Engineer: This site offers exposed strand backbone, hydrophobic side chains, acidic loops and helical lysines. How does a nanobody satisfy such mixed chemistry? The target is a DUF4911 domain-containing protein from Bacillota.

Target sequence: MNLFISSKEYDYHTLVKVAEMAGLAGVVGFHQAGDDYLVTFPDSDKTEALIADYKGRLKDLENNIWSH

Starting nanobody: DVQLVESGGGLVQPGGSLRLSCAASGRTLSDQIIGWFRQAPGKAREFVVAIRWSSGGNDAVSLEGRFTISRDNAKNTVYLQINSLRPEDTAVYYCASGRYRSLLVVEGPSEYDYWGQGTLVTVSS

A model of the two together, with the target as the first chain:
Amino acid sequence: MNLFISSKEYDYHTLVKVAEMAGLAGVVGFHQAGDDYLVTFPDSDKTEALIADYKGRLKDLENNIWSH
Amino acid sequence: DVQLVESGGGLVQPGGSLRLSCAASGRTLSDQIIGWFRQAPGKAREFVVAIRWSSGGNDAVSLEGRFTISRDNAKNTVYLQINSLRPEDTAVYYCASGRYRSLLVVEGPSEYDYWGQGTLVTVSS
Repeated sequence: MNLFISSKEYDYHTLVKVAEMAGLAGVVGFHQAGDDYLVTFPDSDKTEALIADYKGRLKDLENNIWSH
Repeated sequence: DVQLVESGGGLVQPGGSLRLSCAASGRTLSDQIIGWFRQAPGKAREFVVAIRWSSGGNDAVSLEGRFTISRDNAKNTVYLQINSLRPEDTAVYYCASGRYRSLLVVEGPSEYDYWGQGTLVTVSS
């Protein structure tokens, strides 16, 4: 499964770092396609939960930029 | 809003190729993600390929390399090329579109607001 993520909202380093923190290092792939990053998750029964966790971490980071 | 009509389905032999068309009407596909899904009898709907329709370029995601997607801006049409056809590719193929947004799950049917009626592809020996 693949996430389209705008390069205008998140930089590449942030996407990789959050994946490492989520235990996704070596599990997900990254590449740039035009104005987007694509984060590729393996096809498995657990992938929807992994995507939801990753999205939540990115959204939390975005919200916390202005809090702290 | 957007109306989608698929065409180009039919009966083909294993190893053959087929090109499906998805003609869109109503408005341009700018800022849209356009996807192809398929549903075999008794199976769940499955993602095949998608493309983000952007003014600066095309971002495409495919189930596997046998499926490629292209567009014709002048005709407001998206094409699915299916190569090396197998009996397992037998399904009704649906075109879908949705507004692009960040954190979009490409394979998620809920990301797509408009759906065509489908075109049947049958692969038999």

Analyst: Initially, its CDR3 pairs with the backbone of target Asn2 and Phe4, while CDR2 reaches target Gly34 and Asp36. Numbering is sequential along each chain, with no antibody scheme. All structures and binding effects here are computed, not measured.

Engineer: What does Ser54→Asn do in the binder's CDR2?

Analyst: It is predicted to weaken binding. Serine has no consistent contact with the target, and the asparagine variant cannot be placed reliably, so the cause is unclear. We keep the starting design.

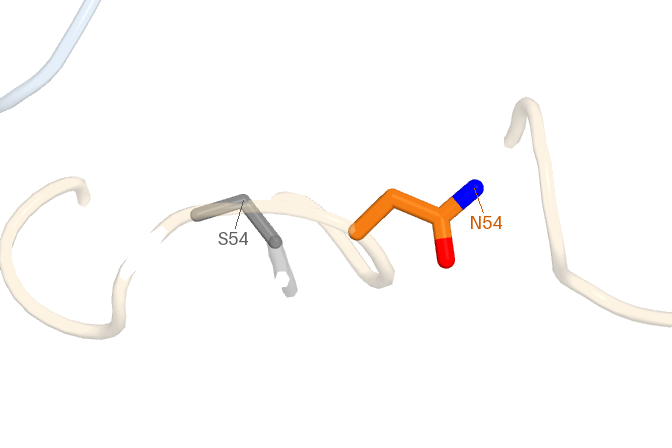
Ser54→Asn, with no target residue near enough to draw; close-ups show the old side chain gray, the new one orange and target residues blue. Here and below, any dashes link polar atoms that lie close in one sampled model; some don't hold up in repeat predictions, and the text doesn't count them.

Engineer: And Arg52→Val, in the same loop?

Analyst: That swap is expected to help, and it enters the working design. Arginine's salt bridge to target Asp36 gives way to valine resting against target Phe4. Binder Asp59 also stops sitting near the like charge of Asp36, although two CDR3 packing contacts disappear. A compact nonpolar group may be worth more here than the ion pair.

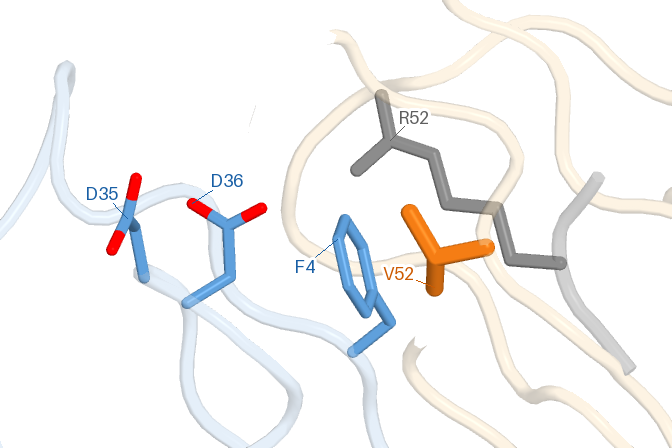
Arg52→Val with target Phe4, Asp35 and Asp36.

Engineer: What about Leu104→Ile in CDR3?

Analyst: The variant is about level by the score, so leucine stays. Both residues make a backbone hydrogen bond with target Phe4. Isoleucine adds packing there, without evident benefit.

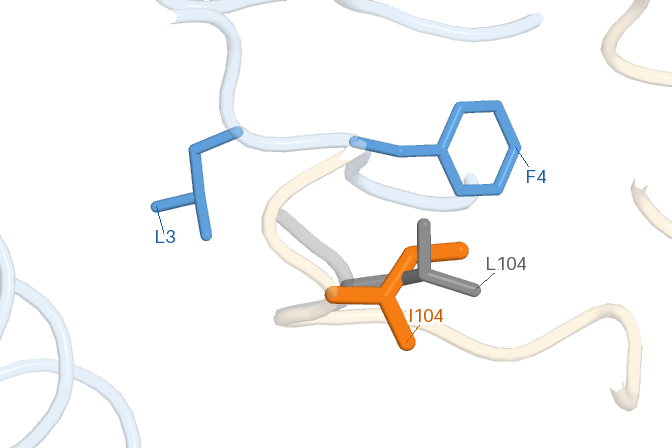
Leu104→Ile with target Leu3 and Phe4.

Engineer: Next door, how does Leu103→His fare?

Analyst: It is computed to be unfavorable. Histidine retains the backbone bonds to target Phe4 and Lys55, but trades packing on Lys59 for Ile5 and Tyr10. Binder Asp59 also loses its bond to target Gly34. A polar ring may suit these largely nonpolar surfaces less well than leucine, which remains.

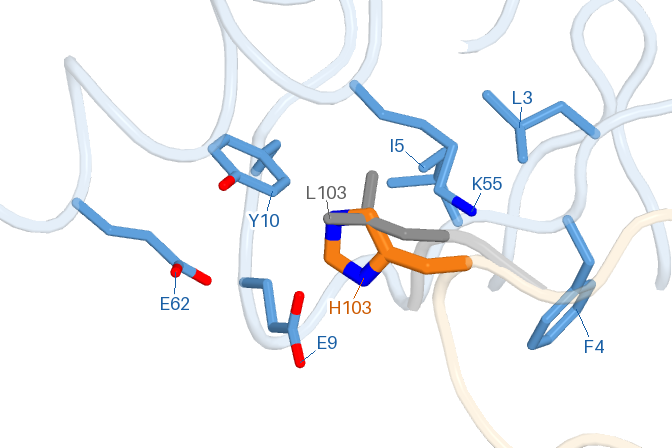
Leu103→His with target residues including Phe4, Ile5, Tyr10 and Lys55.

Engineer: Back in CDR2, what comes of Asp59→Thr?

Analyst: It is predicted to strengthen binding and is carried forward. Threonine still lies against target Ala33 but lacks aspartate's hydrogen bond to the Gly34 backbone. Shedding a negative charge beside an acidic target loop could outweigh that loss.

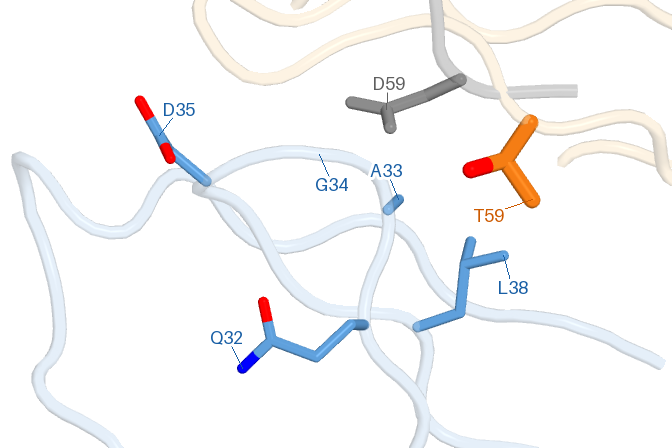
Asp59→Thr with target Gln32, Ala33, Gly34, Asp35 and Leu38.

Engineer: With threonine in place, what does Val52→Arg do?

Analyst: The variant is inferior by the score, so valine stays. Arginine touches target Phe4, bonds to Ser6 and restores the Asp36 salt bridge. However, the pose shifts, and binder Ser102 and Leu103 lose their bonds to the target backbone. Accommodating the long side chain seems to disturb CDR3 pairing.

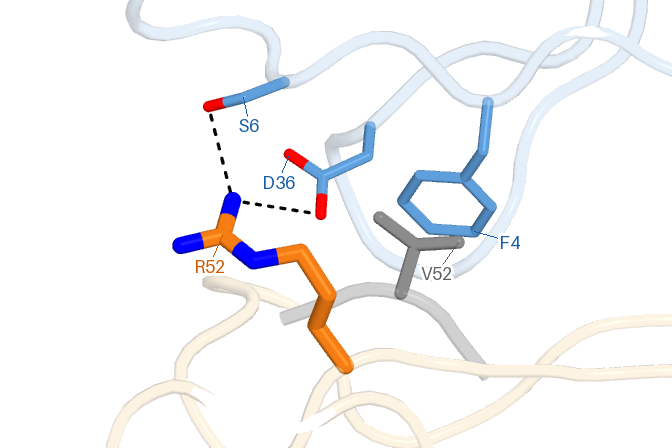
Val52→Arg with target Phe4, Ser6 and Asp36, the old binder laid onto the new pose.

Engineer: How about Gly57→Pro in CDR2?

Analyst: It is expected to hurt badly, and glycine is retained. Glycine has no steady target contact, and proline only grazes target Gly34, so contacts explain little. The loop may need backbone angles that proline's ring forbids.

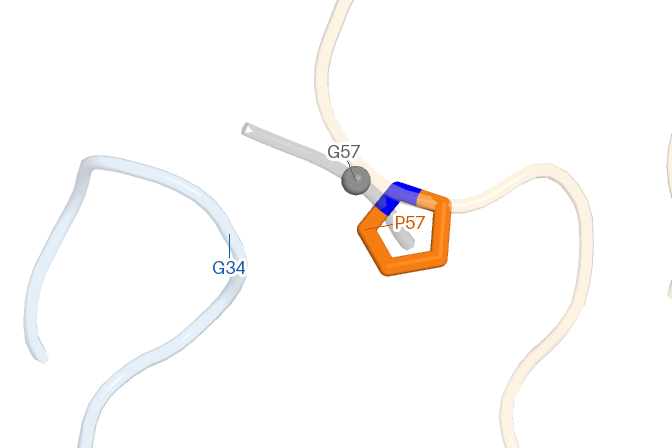
Gly57→Pro with target Gly34.

Engineer: What happens with Arg101→Asp in CDR3?

Analyst: The charge reversal is predicted to impair binding severely, so arginine stays. Arginine just brushes target Phe4, while aspartate brushes Ser6 and Glu9. Binder Ser102 and Leu103 lose hydrogen bonds to target Ser6, Phe4 and Lys55. Repulsion from Glu9 might be unsettling the loop.

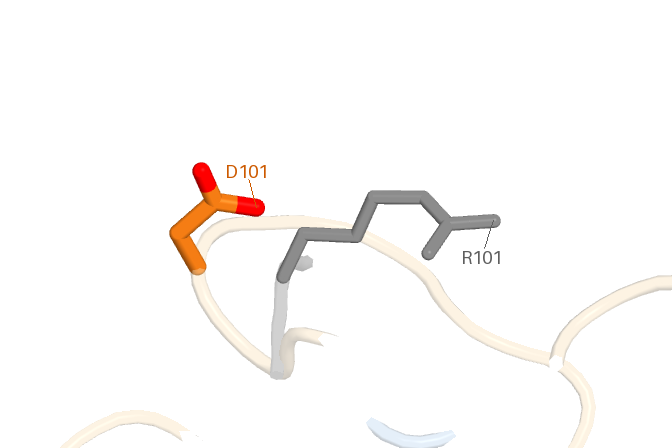
Arg101→Asp, with no target residue near enough to draw.

Engineer: And Leu103→Tyr?

Analyst: It is computed to be unfavorable and is dropped. Tyrosine adds packing on target Ile5, Tyr10 and Leu58 and hydrogen bonds to Tyr10 and Glu62, but loses leucine's backbone bond to Lys55. The richer contacts do not explain the result. Taken with histidine, it suggests that an aliphatic side chain fits better than a polar aromatic one.

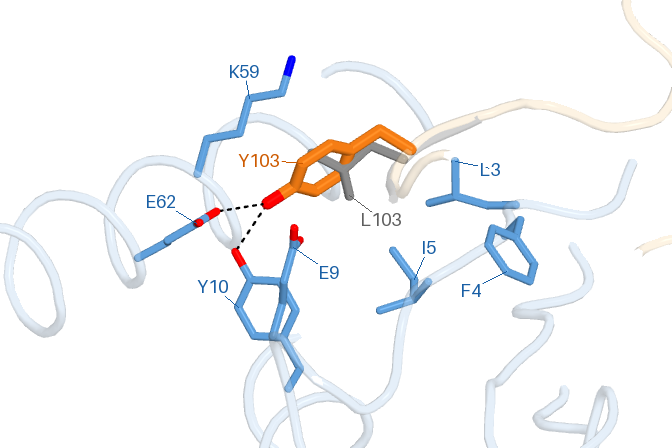
Leu103→Tyr with target residues including Ile5, Tyr10, Lys59 and Glu62.

Engineer: What does Gly56→Pro do in CDR2?

Analyst: It is predicted to weaken binding greatly, and we keep glycine. Its backbone hydrogen-bonds to target Asp35, whereas the proline variant has no dependable pose. Proline lacks an amide hydrogen and restricts the turn, and either could break that bond.

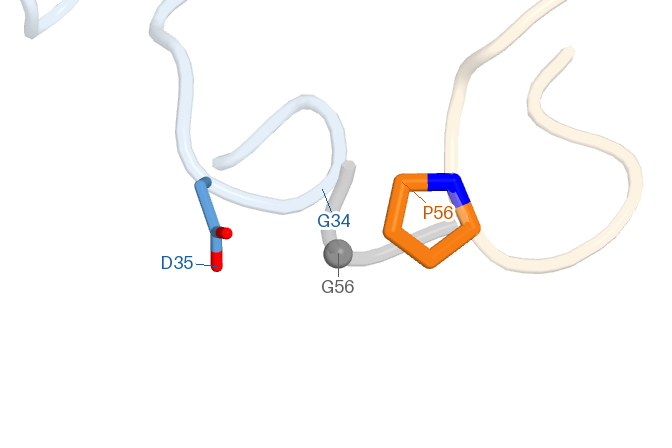
Gly56→Pro with target Gly34 and Asp35, the variant laid onto the earlier design's pose.

Engineer: Farther along CDR3, what about Glu107→Asn?

Analyst: That variant is far inferior by the score and is set aside. Asparagine preserves the hydrogen bonds to target Asn2 and the contact with Met1, but both it and binder Val106 stop packing against Asn2. Glutamate's extra reach may matter, or its charge near the target's amino terminus.

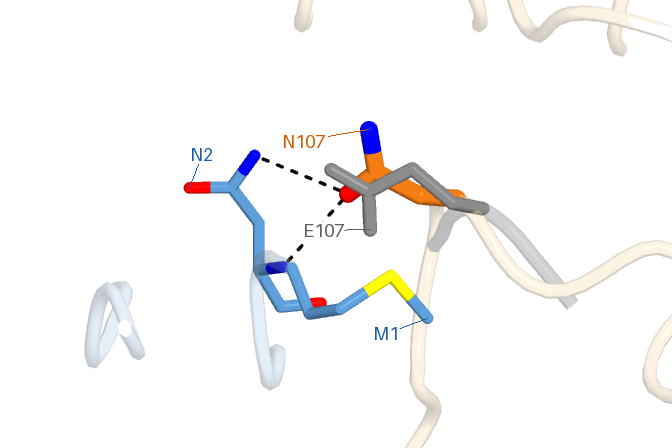
Glu107→Asn with target Met1 and Asn2.

Engineer: And Glu107→Val?

Analyst: It is expected to hurt greatly, so glutamate remains. No trustworthy pose emerges for comparing contacts. Valine's side chain cannot hydrogen-bond to target Asn2 and, like asparagine, is shorter and uncharged, which fits the same inference.

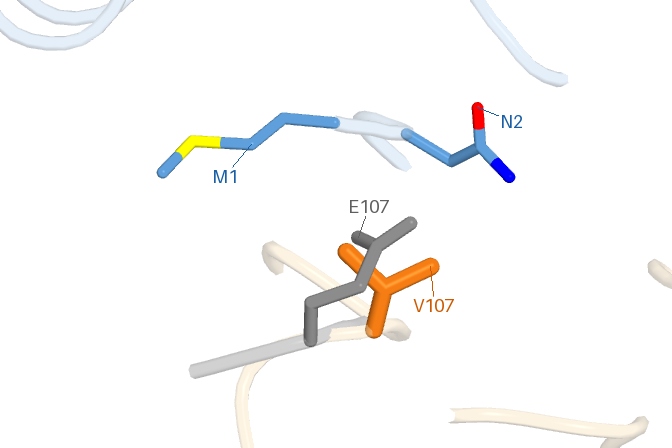
Glu107→Val with target Met1 and Asn2.

Engineer: How does the neighboring Val106→Tyr fare?

Analyst: It is computed to be highly unfavorable, and valine is kept. Valine nestles against target Asn2 and pairs with its backbone. Tyrosine gives up both contacts and meets target Phe4, while binder Val52 and Thr59 lose their packing on target Phe4 and Ala33. The large ring probably crowds the interface.

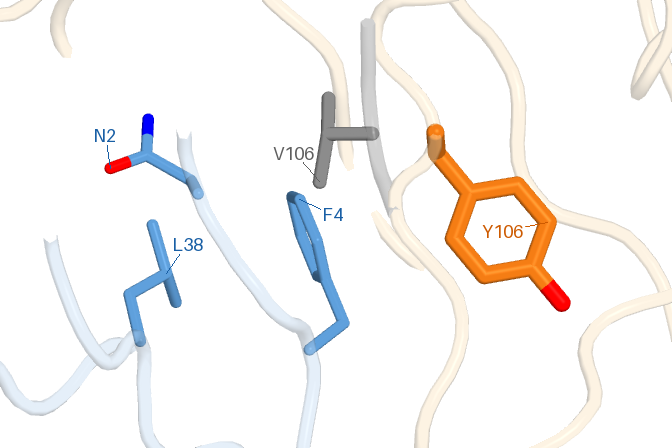
Val106→Tyr with target Asn2, Phe4 and Leu38.

Engineer: What about Ser102→Ala in CDR3?

Analyst: It is predicted to improve binding and joins the working design. Serine hydrogen-bonds to target Glu9 and the Ser6 backbone. Alanine still touches Glu9 and pairs with Ser6 through its own backbone. Binder Leu103 loses two backbone bonds, but binder Gln32, Ser54 and Leu103 gain packing on target Phe4, Asp36 and Ile5, respectively. Removing the hydroxyl may let the loops settle more snugly.

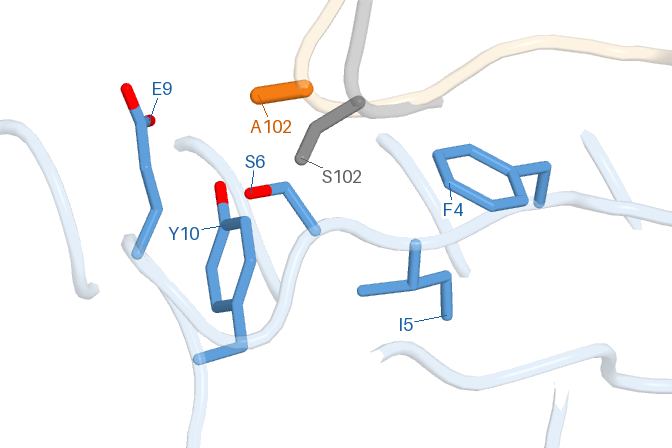
Ser102→Ala with target Phe4, Ile5, Ser6, Glu9 and Tyr10.

Engineer: Returning to CDR2, what does Val52→Trp do?

Analyst: It is predicted to impair binding sharply, so valine stays. Tryptophan reaches target Leu38 as well as Phe4, but binder Gln32 leaves Phe4, and binder Ser54 loses hydrogen bonds to target Asp35 and Asp36. As with arginine, a large side chain seems to cost contacts elsewhere.

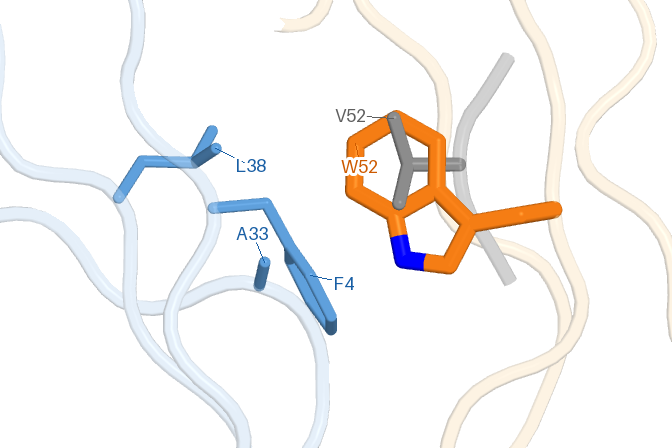
Val52→Trp with target Phe4, Ala33 and Leu38.

Engineer: And Leu104→Ser in CDR3?

Analyst: The variant is much inferior by the score, and leucine is retained. In the working design, leucine now packs against target Phe4. Serine keeps the backbone bond but loses that packing, and binder Gln32 loses its Phe4 contact too. Since isoleucine is tolerated, hydrophobic bulk appears to be what counts.

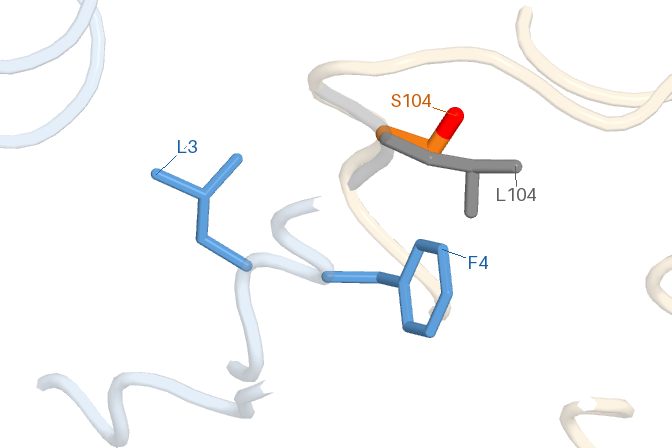
Leu104→Ser with target Leu3 and Phe4.

Engineer: How does Arg101→Thr compare?

Analyst: It is computed to be roughly neutral, so arginine stays. Either residue only skims target Phe4. Positive charge therefore looks dispensable, and aspartate's penalty more likely comes from introducing a negative one.

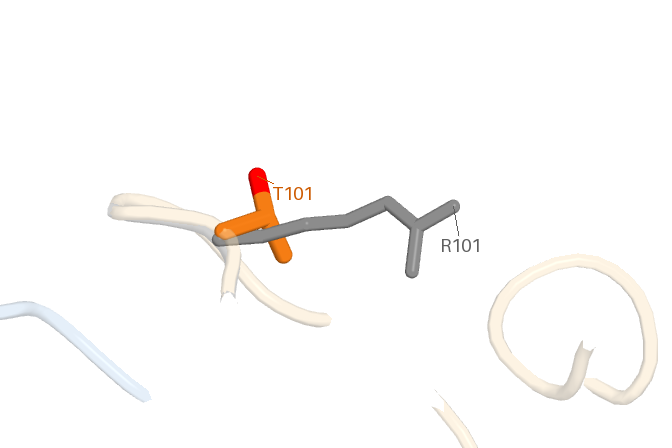
Arg101→Thr, with no target residue near enough to draw.

Engineer: Which design comes out best overall?

Analyst: The one combining Arg52→Val, Asp59→Thr and Ser102→Ala. It is far superior to the start by the score, though its predicted interface carries only moderate confidence.

Final nanobody: DVQLVESGGGLVQPGGSLRLSCAASGRTLSDQIIGWFRQAPGKAREFVVAIVWSSGGNTAVSLEGRFTISRDNAKNTVYLQINSLRPEDTAVYYCASGRYRALLVVEGPSEYDYWGQGTLVTVSS

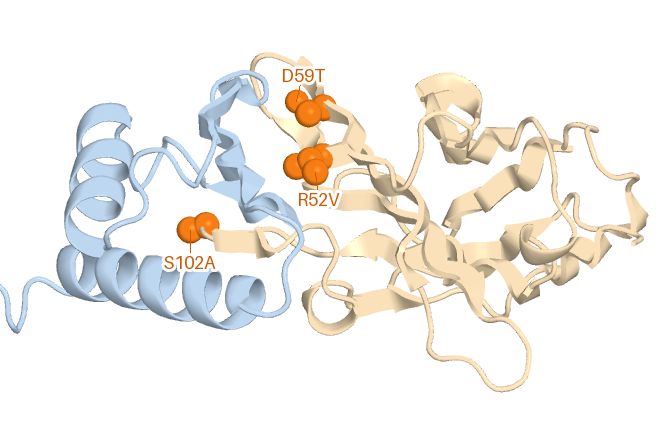
The whole final complex, with the target pale blue, the binder pale orange and side chains that differ from the start as orange spheres.

Engineer: So what does this target want from a binder?

Analyst: The predictions favor a CDR3 running along the target's first strand, with binder Ala102, Leu104 and Val106 pairing with the backbone of target Ser6, Phe4 and Asn2. They prefer a small nonpolar residue at binder position 102, leucine or isoleucine at 104, and compact valine at 106. Binder Leu103 supplies an aliphatic side chain against target Ile5, Tyr10 and the helix, while binder Glu107 offers a long, acidic one to target Met1 and Asn2.

In CDR2, they favor compact Val52, which joins binder Gln32 and Leu104 around target Phe4, and uncharged Thr59 against target Ala33. Binder Ser54, Ser55 and Gly56 provide hydrogen bonds to the target's acidic loop.

On the binder, the predictions argue against large residues at 52 or 106, polar rings at 103, asparagine at 54, proline at 56 or 57, aspartate at 59 or 101, serine at 104, and short neutral residues at 107. An added contact is a poor guide if the rest of the interface must give way to make it.